# Mutating a minibinder against a HEPN domain-containing protein

The starting design was a helical, 70-residue minibinder that lay across a helical surface of its target, a HEPN domain-containing protein.

Target sequence: MKKASDFVGYLFLARDVAHSVHLNTRSFAKHMALQGFYDGIVDLADKFAEAYQGRHGLIGGISLQTAKKTTNVVEFLENQLEEIEGCRYDVVSDKDTPLQNIIDEIVGLYLSTLYKLKFLA

Starting design: MSKLLKSLERILNFGTEEEKEEFAEYLSDFSNFTAEEFRIVYEYMKRIAEGDEDVIEEMIEFLRSIEAKN

A model of the two together, with the target as the first chain:
């Protein structure tokens, strides 16, 4: 993944999946962890997109993806985190410190959510 | 597997109960972290992923110092 517009759309996909699983879980701990995730990821996606456009100009249309039925949200979020870590320097230069710092916050939200799902559930 | 995900698993498997609970608490409030503090924590996690279990205690001590400023 190389375009910022695709990266932002990827985060919105995670938001949609987390929100869907949140509505369908009977676990209160899982319910709350996923709510924290989809609320936080929308804010961070906005922060990234605004900072990116301030630095590089408009990103254009966001590539919206259709959420698929997810049977294992932990595996889904783990796969997304691996993709983000694998592509983050293709989306923005390692020298774009302000944007890379926002990506660090995004990674932190995935880690926090994954830890809660694994430890507190 | 990302080094950060591997570190998470190692903290869950090798951390003391106190260390695991404190890590959960600090992860719940990343909004208080500076960019440098994130970088330092992620460097600790990368070392943990490489098998250095003594680093878990060092990371927790660093996290406690961040709390102390609040």
């Amino acid at each position: 993944m190389k375009k910022a517009s695709d990266f932002v759309g990827y985060l919105f996909l995670a938001r949609d999946v987390a929100h869907s699983v949140h509505l369908n879980t009977r676990s209160f701990a899982k319910h709350m962890a996923l709510q924290g995730f989809y609320d936080g990821i929308v804010d961070l996606a906005d922060k990234f997109a605004e900072a990116y456009q301030g630095r590089h100009g408009l990103i254009g249309g966001i590539s919206l993806q259709t959420a698929k039925k997810t049977t294992n949200v932990v595996e889904f979020l783990e796969n997304q985190l691996e993709e983000i870590e694998g592509c983050r320097y293709d989306v923005v230069s390692d020298k774009d410190t302000p944007l890379q710092n926002i990506i660090d916050e995004i990674v932190g939200l995935y880690l926090s959510t994954l830890y809660k799902l694994k430890f507190l559930a | 597997m990302s080094k950060l995900l591997k570190s998470l698993e190692r903290i869950l498997n090798f951390g003391t109960e106190e260390e695991k609970e404190e890590f959960a608490e600090y992860l719940s409030d990343f909004s208080n972290f500076t960019a440098e503090e994130f970088r330092i924590v992620y460097e600790y996690m990368k070392r943990i992923a490489e098998g250095d279990e003594d680093v878990i205690e060092e990371m927790i001590e660093f996290l406690r110092s961040i709390e102390a400023k609040n």

Binder helix 1 reached from target E78 and E82 to Y115, K118 and F119. Helix 2 followed the target from G108 to F119, and helix 3 covered its stretch from N101 to L111.

All structures and binding effects described here were computed, not measured. Each round mutated the current lead, the best binder up to that point, and mutations were carried forward only where stated.

## Round 1: L5M and S28F

Predicted affinity following L5M and S28F fell sharply relative to the starting design. In helix 1, L5 had packed against target E78, L81 and E82, while S28 in helix 2 only grazed target S112 and K116. The variant could not be placed reliably, and the effects of the flexible methionine and bulky phenylalanine could not be separated.

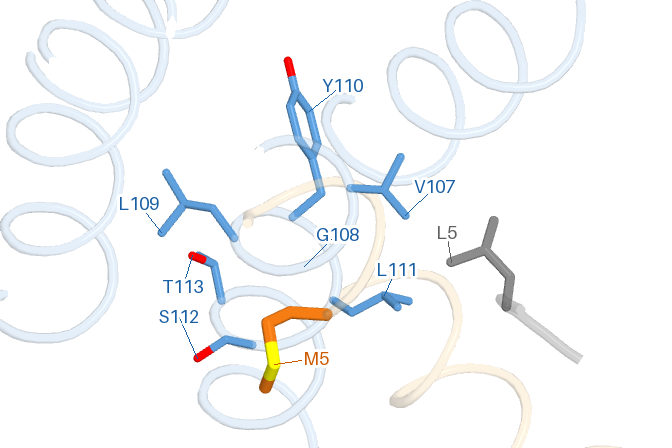
L5M overlaid on the earlier pose with target residues V107 to T113, showing the old side chain in gray, the new one in orange and target residues in blue. In every panel, a dashed line is a polar contact in that particular model; only those that persist from model to model count as bonds in the text.

## Round 2: L4A

When L4A was introduced, the predicted verdict for binding was severe impairment. L4 in helix 1 had rested against target L111, and the variant had no dependable pose. Alanine was probably too short to maintain that hydrophobic contact.

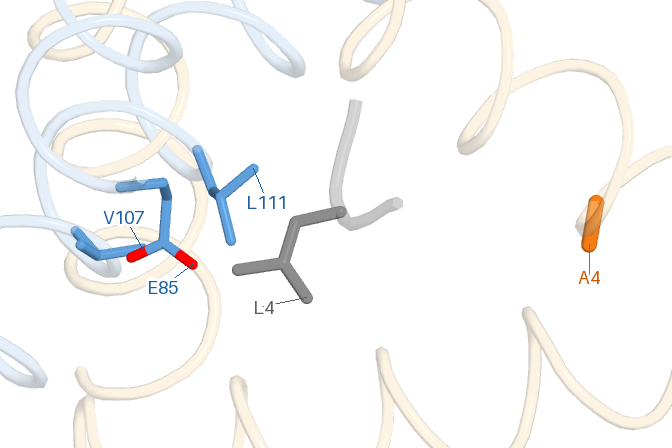
L4A overlaid on the earlier pose, with target E85, V107 and L111.

## Round 3: E19Q

E19Q left the binder's modelled hold tighter than the current lead's. The mutation removed a negative charge from helix 2, but neither side chain touched the target consistently, so contacts did not explain the gain. E19Q was carried forward.

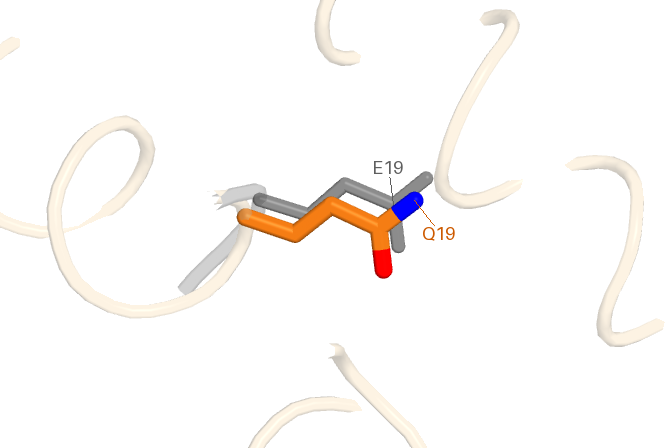
E19Q, with no target residue near enough to be drawn.

## Round 4: F30H

Computed affinity following F30H dropped far below that of the current lead. F30 in helix 2 had lain over target G108, L109 and S112, and no convincing complex emerged with histidine. Glycine leaves a shallow opening on a helix surface, which the smaller, more polar ring may have covered poorly.

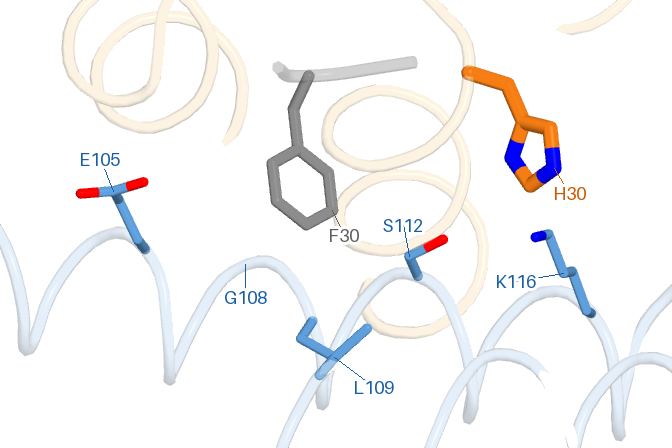
F30H overlaid on the earlier pose, with target G108, L109 and S112.

## Round 5: M1R, A35P and D54A

With M1R, A35P and D54A introduced, the prediction was improved binding. At the binder's N-terminus, M1 had only brushed target E82, whereas R1 formed a salt bridge with target E78. P35 in helix 3 kept alanine's contact with target N101, and position 54 in helix 4 had no steady partner before or after. The new charge pair was a plausible contributor, although it was not tested alone. All three mutations were kept.

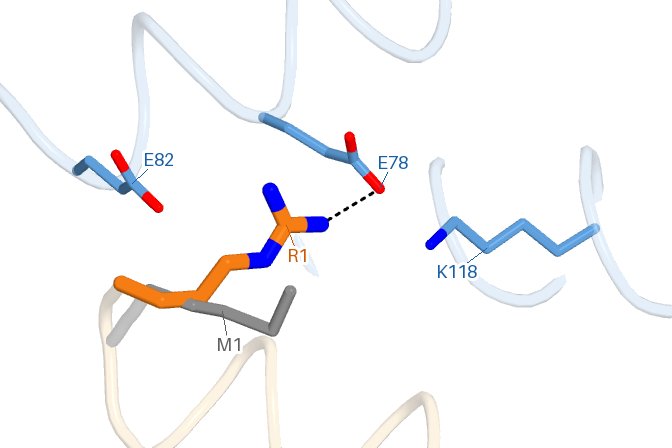
M1R, with target E78, E82 and K118.

## Round 6: F30H

F30H, tried on the new lead, left the predicted hold far looser. Binder F30 had covered target G108 and S112, and the variant's placement was again uncertain. The newly adopted mutations evidently did not compensate for replacing that ring.

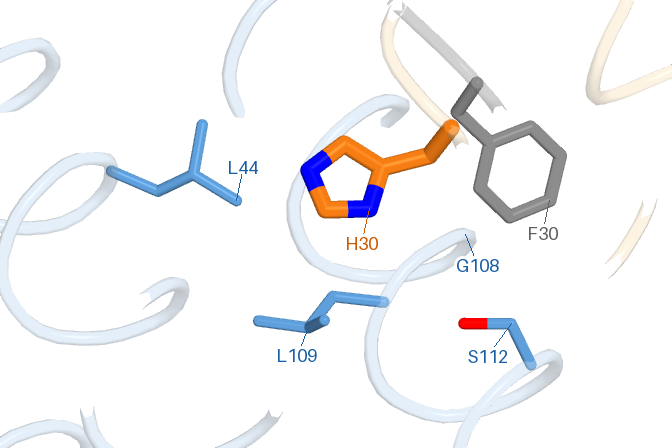
F30H, with target L44, G108, L109 and S112.

## Round 7: E9D and L12M

Expected affinity following E9D and L12M, both in helix 1, decreased greatly. D9 kept the salt bridge to target K118 and no longer lay close to the like-charged target E78. M12 retained leucine's contacts with target Y115 and F119 but lost K118. Target F119 also gained binder L8 as a partner while losing binder K20 and E21. This rearranged packing may have outweighed any electrostatic relief.

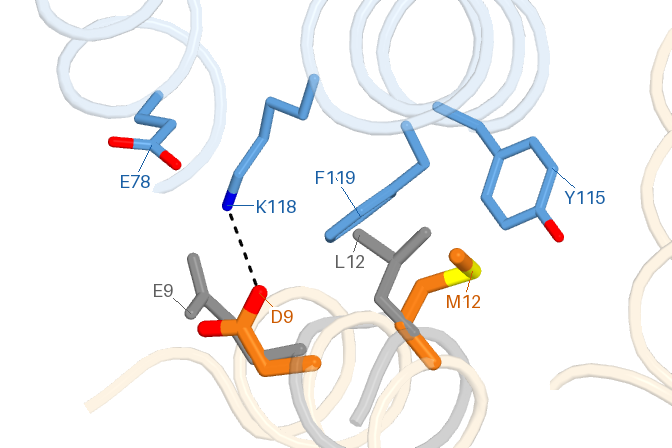
L12M and E9D, with target E78, Y115, K118 and F119.

## Round 8: E9F, F23I and Y42F

When E9F, F23I and Y42F were introduced, the computed result was much weaker binding, with no trustworthy pose. E9F removed the charge that paired with target K118, and F23I removed a helix 2 ring that met target Y115. In helix 3, Y42F deleted the hydroxyl that hydrogen-bonded to the target backbone at D104 and G108. Any of these losses could have mattered.

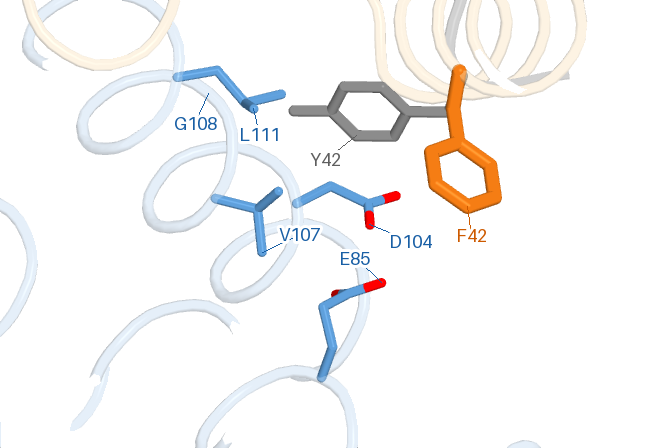
Y42F overlaid on the earlier pose, with target D104, V107, G108 and L111.

## Round 9: K20I, F23M and P35Q

K20I, F23M and P35Q left the modelled grip much looser. In helix 2, K20 had made a backbone hydrogen bond with target Y115 and leaned on target F119, while F23 met target Y115. P35 in helix 3 had touched target N101. Without a reliable bound structure, the loss could not be assigned to one mutation.

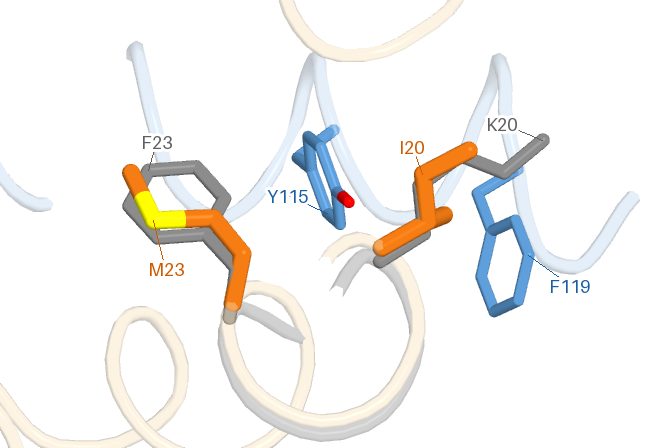
K20I and F23M, with target Y115 and F119.

## Round 10: I11K

Predicted affinity following I11K fell steeply. I11 in helix 1 had made only glancing contact with target Y115, yet the variant lacked a well-defined binding position. Lysine may have brought charge into a hydrophobic environment or disturbed the binder's own fold.

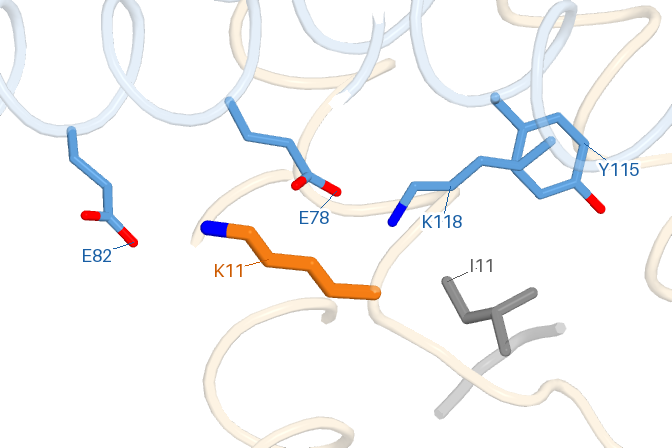
I11K overlaid on the earlier pose, with target E78, E82, Y115 and K118.

## Round 11: F23I

When F23I was introduced alone, binding was predicted to weaken. I23 in helix 2 still reached target Y115, but the salt bridge between binder E9 and target K118 disappeared. Exchanging the ring for a smaller, branched side chain may have shifted neighbouring helix 1.

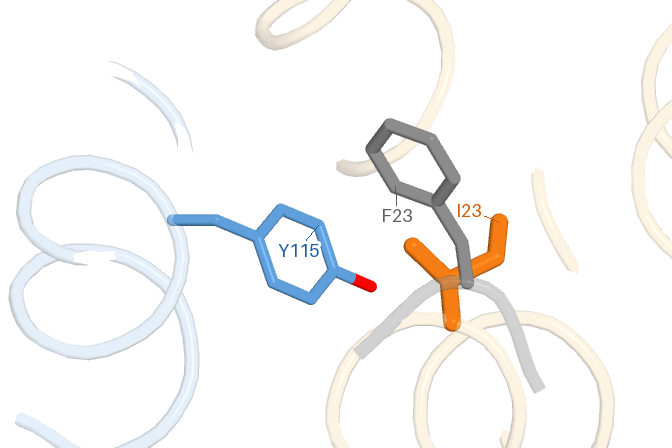
F23I, with target Y115.

## Round 12: L12I

L12I left the computed hold far looser than the current lead's. Binder L12 had nestled among target Y115, K118 and F119, of which isoleucine reached only Y115. New hydrogen bonds from binder S28 to target K116 and binder R39 to target N101 did not compensate. Because isoleucine is leucine's isomer, branching nearer the backbone, the result suggested that shape mattered here.

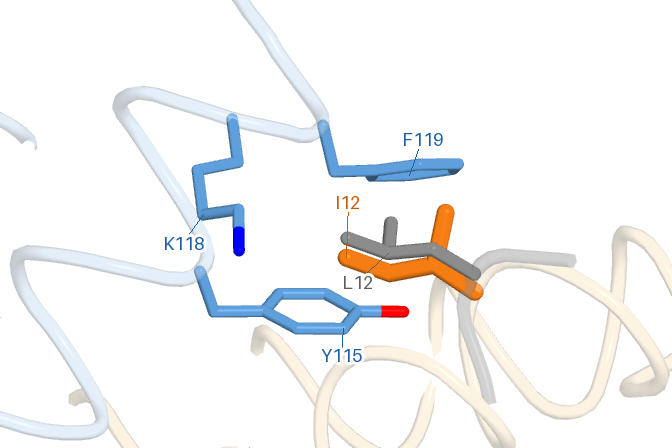
L12I, with target Y115, K118 and F119.

## Round 13: A24Q

Modelled affinity following A24Q decreased greatly. The methyl group of A24 in helix 2 had fitted against target Y115 and F119. Glutamine was probably too large for that space, although the variant's pose was too uncertain to confirm this.

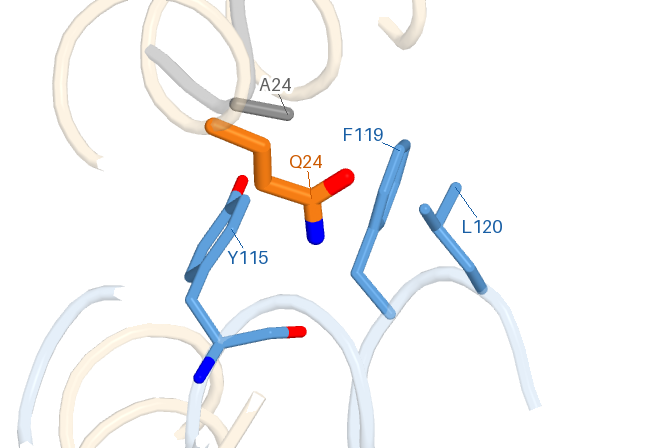
A24Q overlaid on the earlier pose, with target Y115, F119 and L120.

## Round 14: L8I and E9D

With L8I and E9D introduced into helix 1, the predicted verdict was improvement. I8 kept leucine's contact with target Y115 but gave up target L111. The shorter D9 preserved the salt bridge to target K118 while avoiding target E78, plausibly easing repulsion. Neither mutation was tested alone, and both were carried forward. Since E9D was compatible with a gain here, L12M became the likelier cause of the loss in round 7.

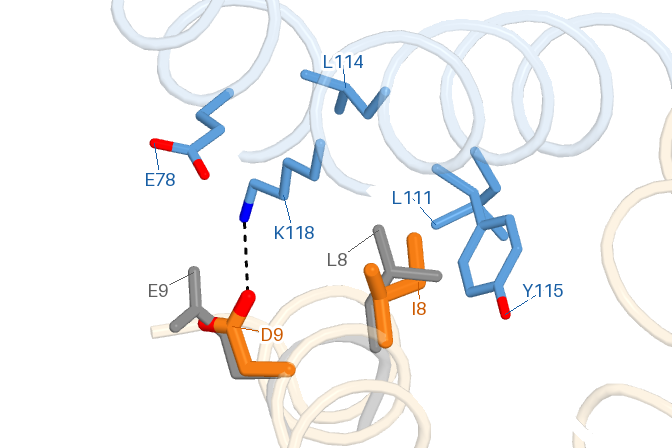
L8I and E9D, with target E78, L111, Y115 and K118.

## Round 15: E17Q, F30H and K46V

E17Q, F30H and K46V left the expected hold much looser. H30 lost phenylalanine's contact with target G108, and binder F38 came away from target E105. Position 17 in helix 2 lost a marginal contact with target F119, while position 46 in helix 3 remained without a steady partner. The earlier single-mutation results made F30H the likeliest cause.

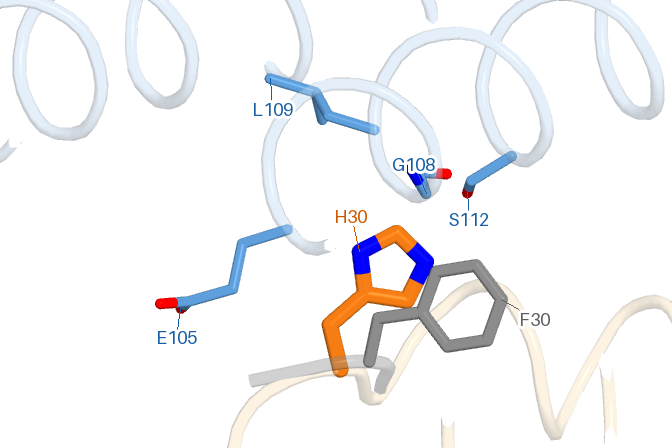
F30H, with target E105, G108, L109 and S112.

## Round 16: A24L

Computed affinity following A24L fell far below the current lead's. Binder L24 still touched target Y115 but lost alanine's contact with target F119. With polar glutamine and hydrophobic leucine both faring badly, size appeared to be the constraint.

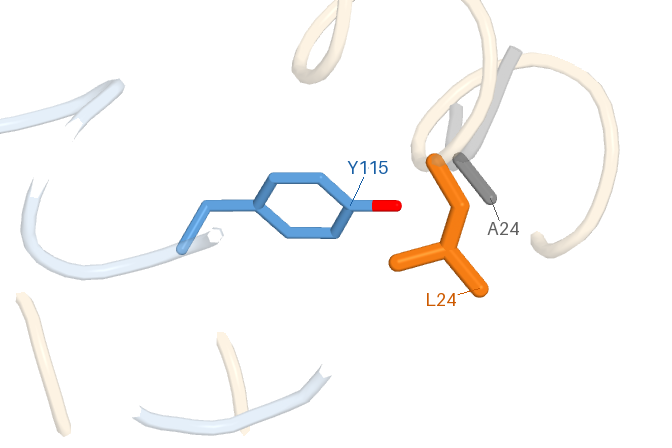
A24L and target Y115, with the old binder overlaid on the new pose.

## Round 17: A24L, F30H and K46V

When A24L, F30H and K46V were combined, the prediction was severely impaired binding, and no credible pose emerged. Binder A24 had met target Y115 and F119, and binder F30 had covered target G108, whereas binder K46 had no lasting contact. Both helix 2 mutations had been costly alone, so the result said little about K46V.

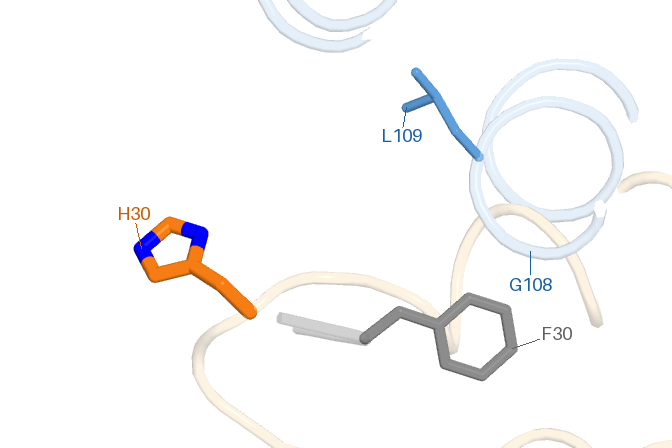
F30H overlaid on the earlier pose, with target G108 and L109.

## Round 18: F30Y and Y42V

F30Y and Y42V left the predicted hold looser than the current lead's. Binder Y30 spread across target E105, G108, L109 and S112. Binder V42, however, lost tyrosine's hydrogen bonds to the target backbone and its packing against target D104, V107 and L111. Nearby, binder L27 gained target L111, and binder F38 moved from target E105 to V107 and G108. The added packing apparently could not replace Y42, though the effect of F30Y alone remained unknown.

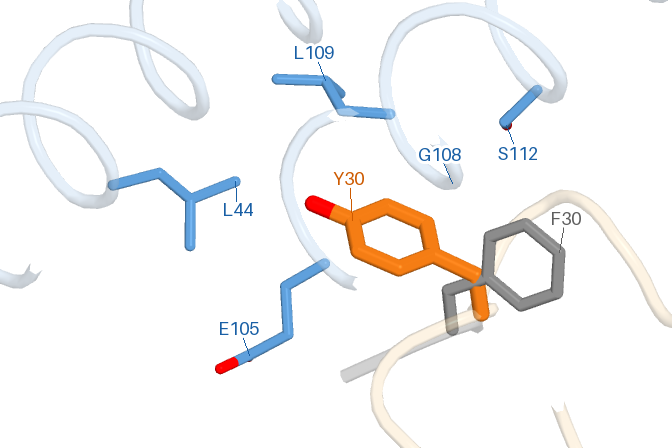
F30Y, with target E105, G108, L109 and S112.

## The final design and what the target wants

The best design was the lead from round 14, carrying M1R, L8I, E9D, E19Q, A35P and D54A. It was predicted to bind far better than the starting design, and its interface was modelled with confidence.

Final design: RSKLLKSIDRILNFGTEEQKEEFAEYLSDFSNFTPEEFRIVYEYMKRIAEGDEAVIEEMIEFLRSIEAKN

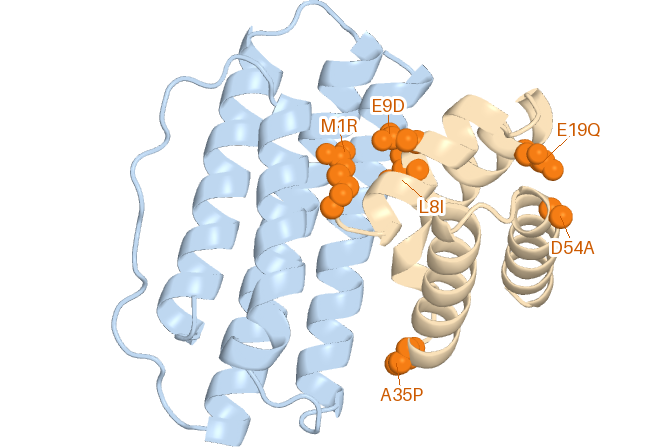
The whole final complex, with the target in pale blue, the binder in pale orange and side chains that differ from the start as orange spheres.

The predictions favored close-fitting, largely hydrophobic cover for target L111, Y115 and F119. On the binder, this meant leucine at positions 4 and 12, isoleucine at 11, phenylalanine at 23 and a small alanine at 24. Around target G108, they favored phenylalanine at binder position 30 and tyrosine at 42, whose hydroxyl reached the target backbone. The case for keeping binder Y42, like that for L5 and K20, rested on combined mutations.

Near target E78 and K118, the favored designs paired binder R1 with the acid and the short binder D9 with the lysine, though neither mutation was isolated. The changes the predictions argued against were shortening binder position 4, placing lysine at 11, reshaping the leucine at 12, removing the ring at 23, adding bulk at 24 and introducing histidine at 30.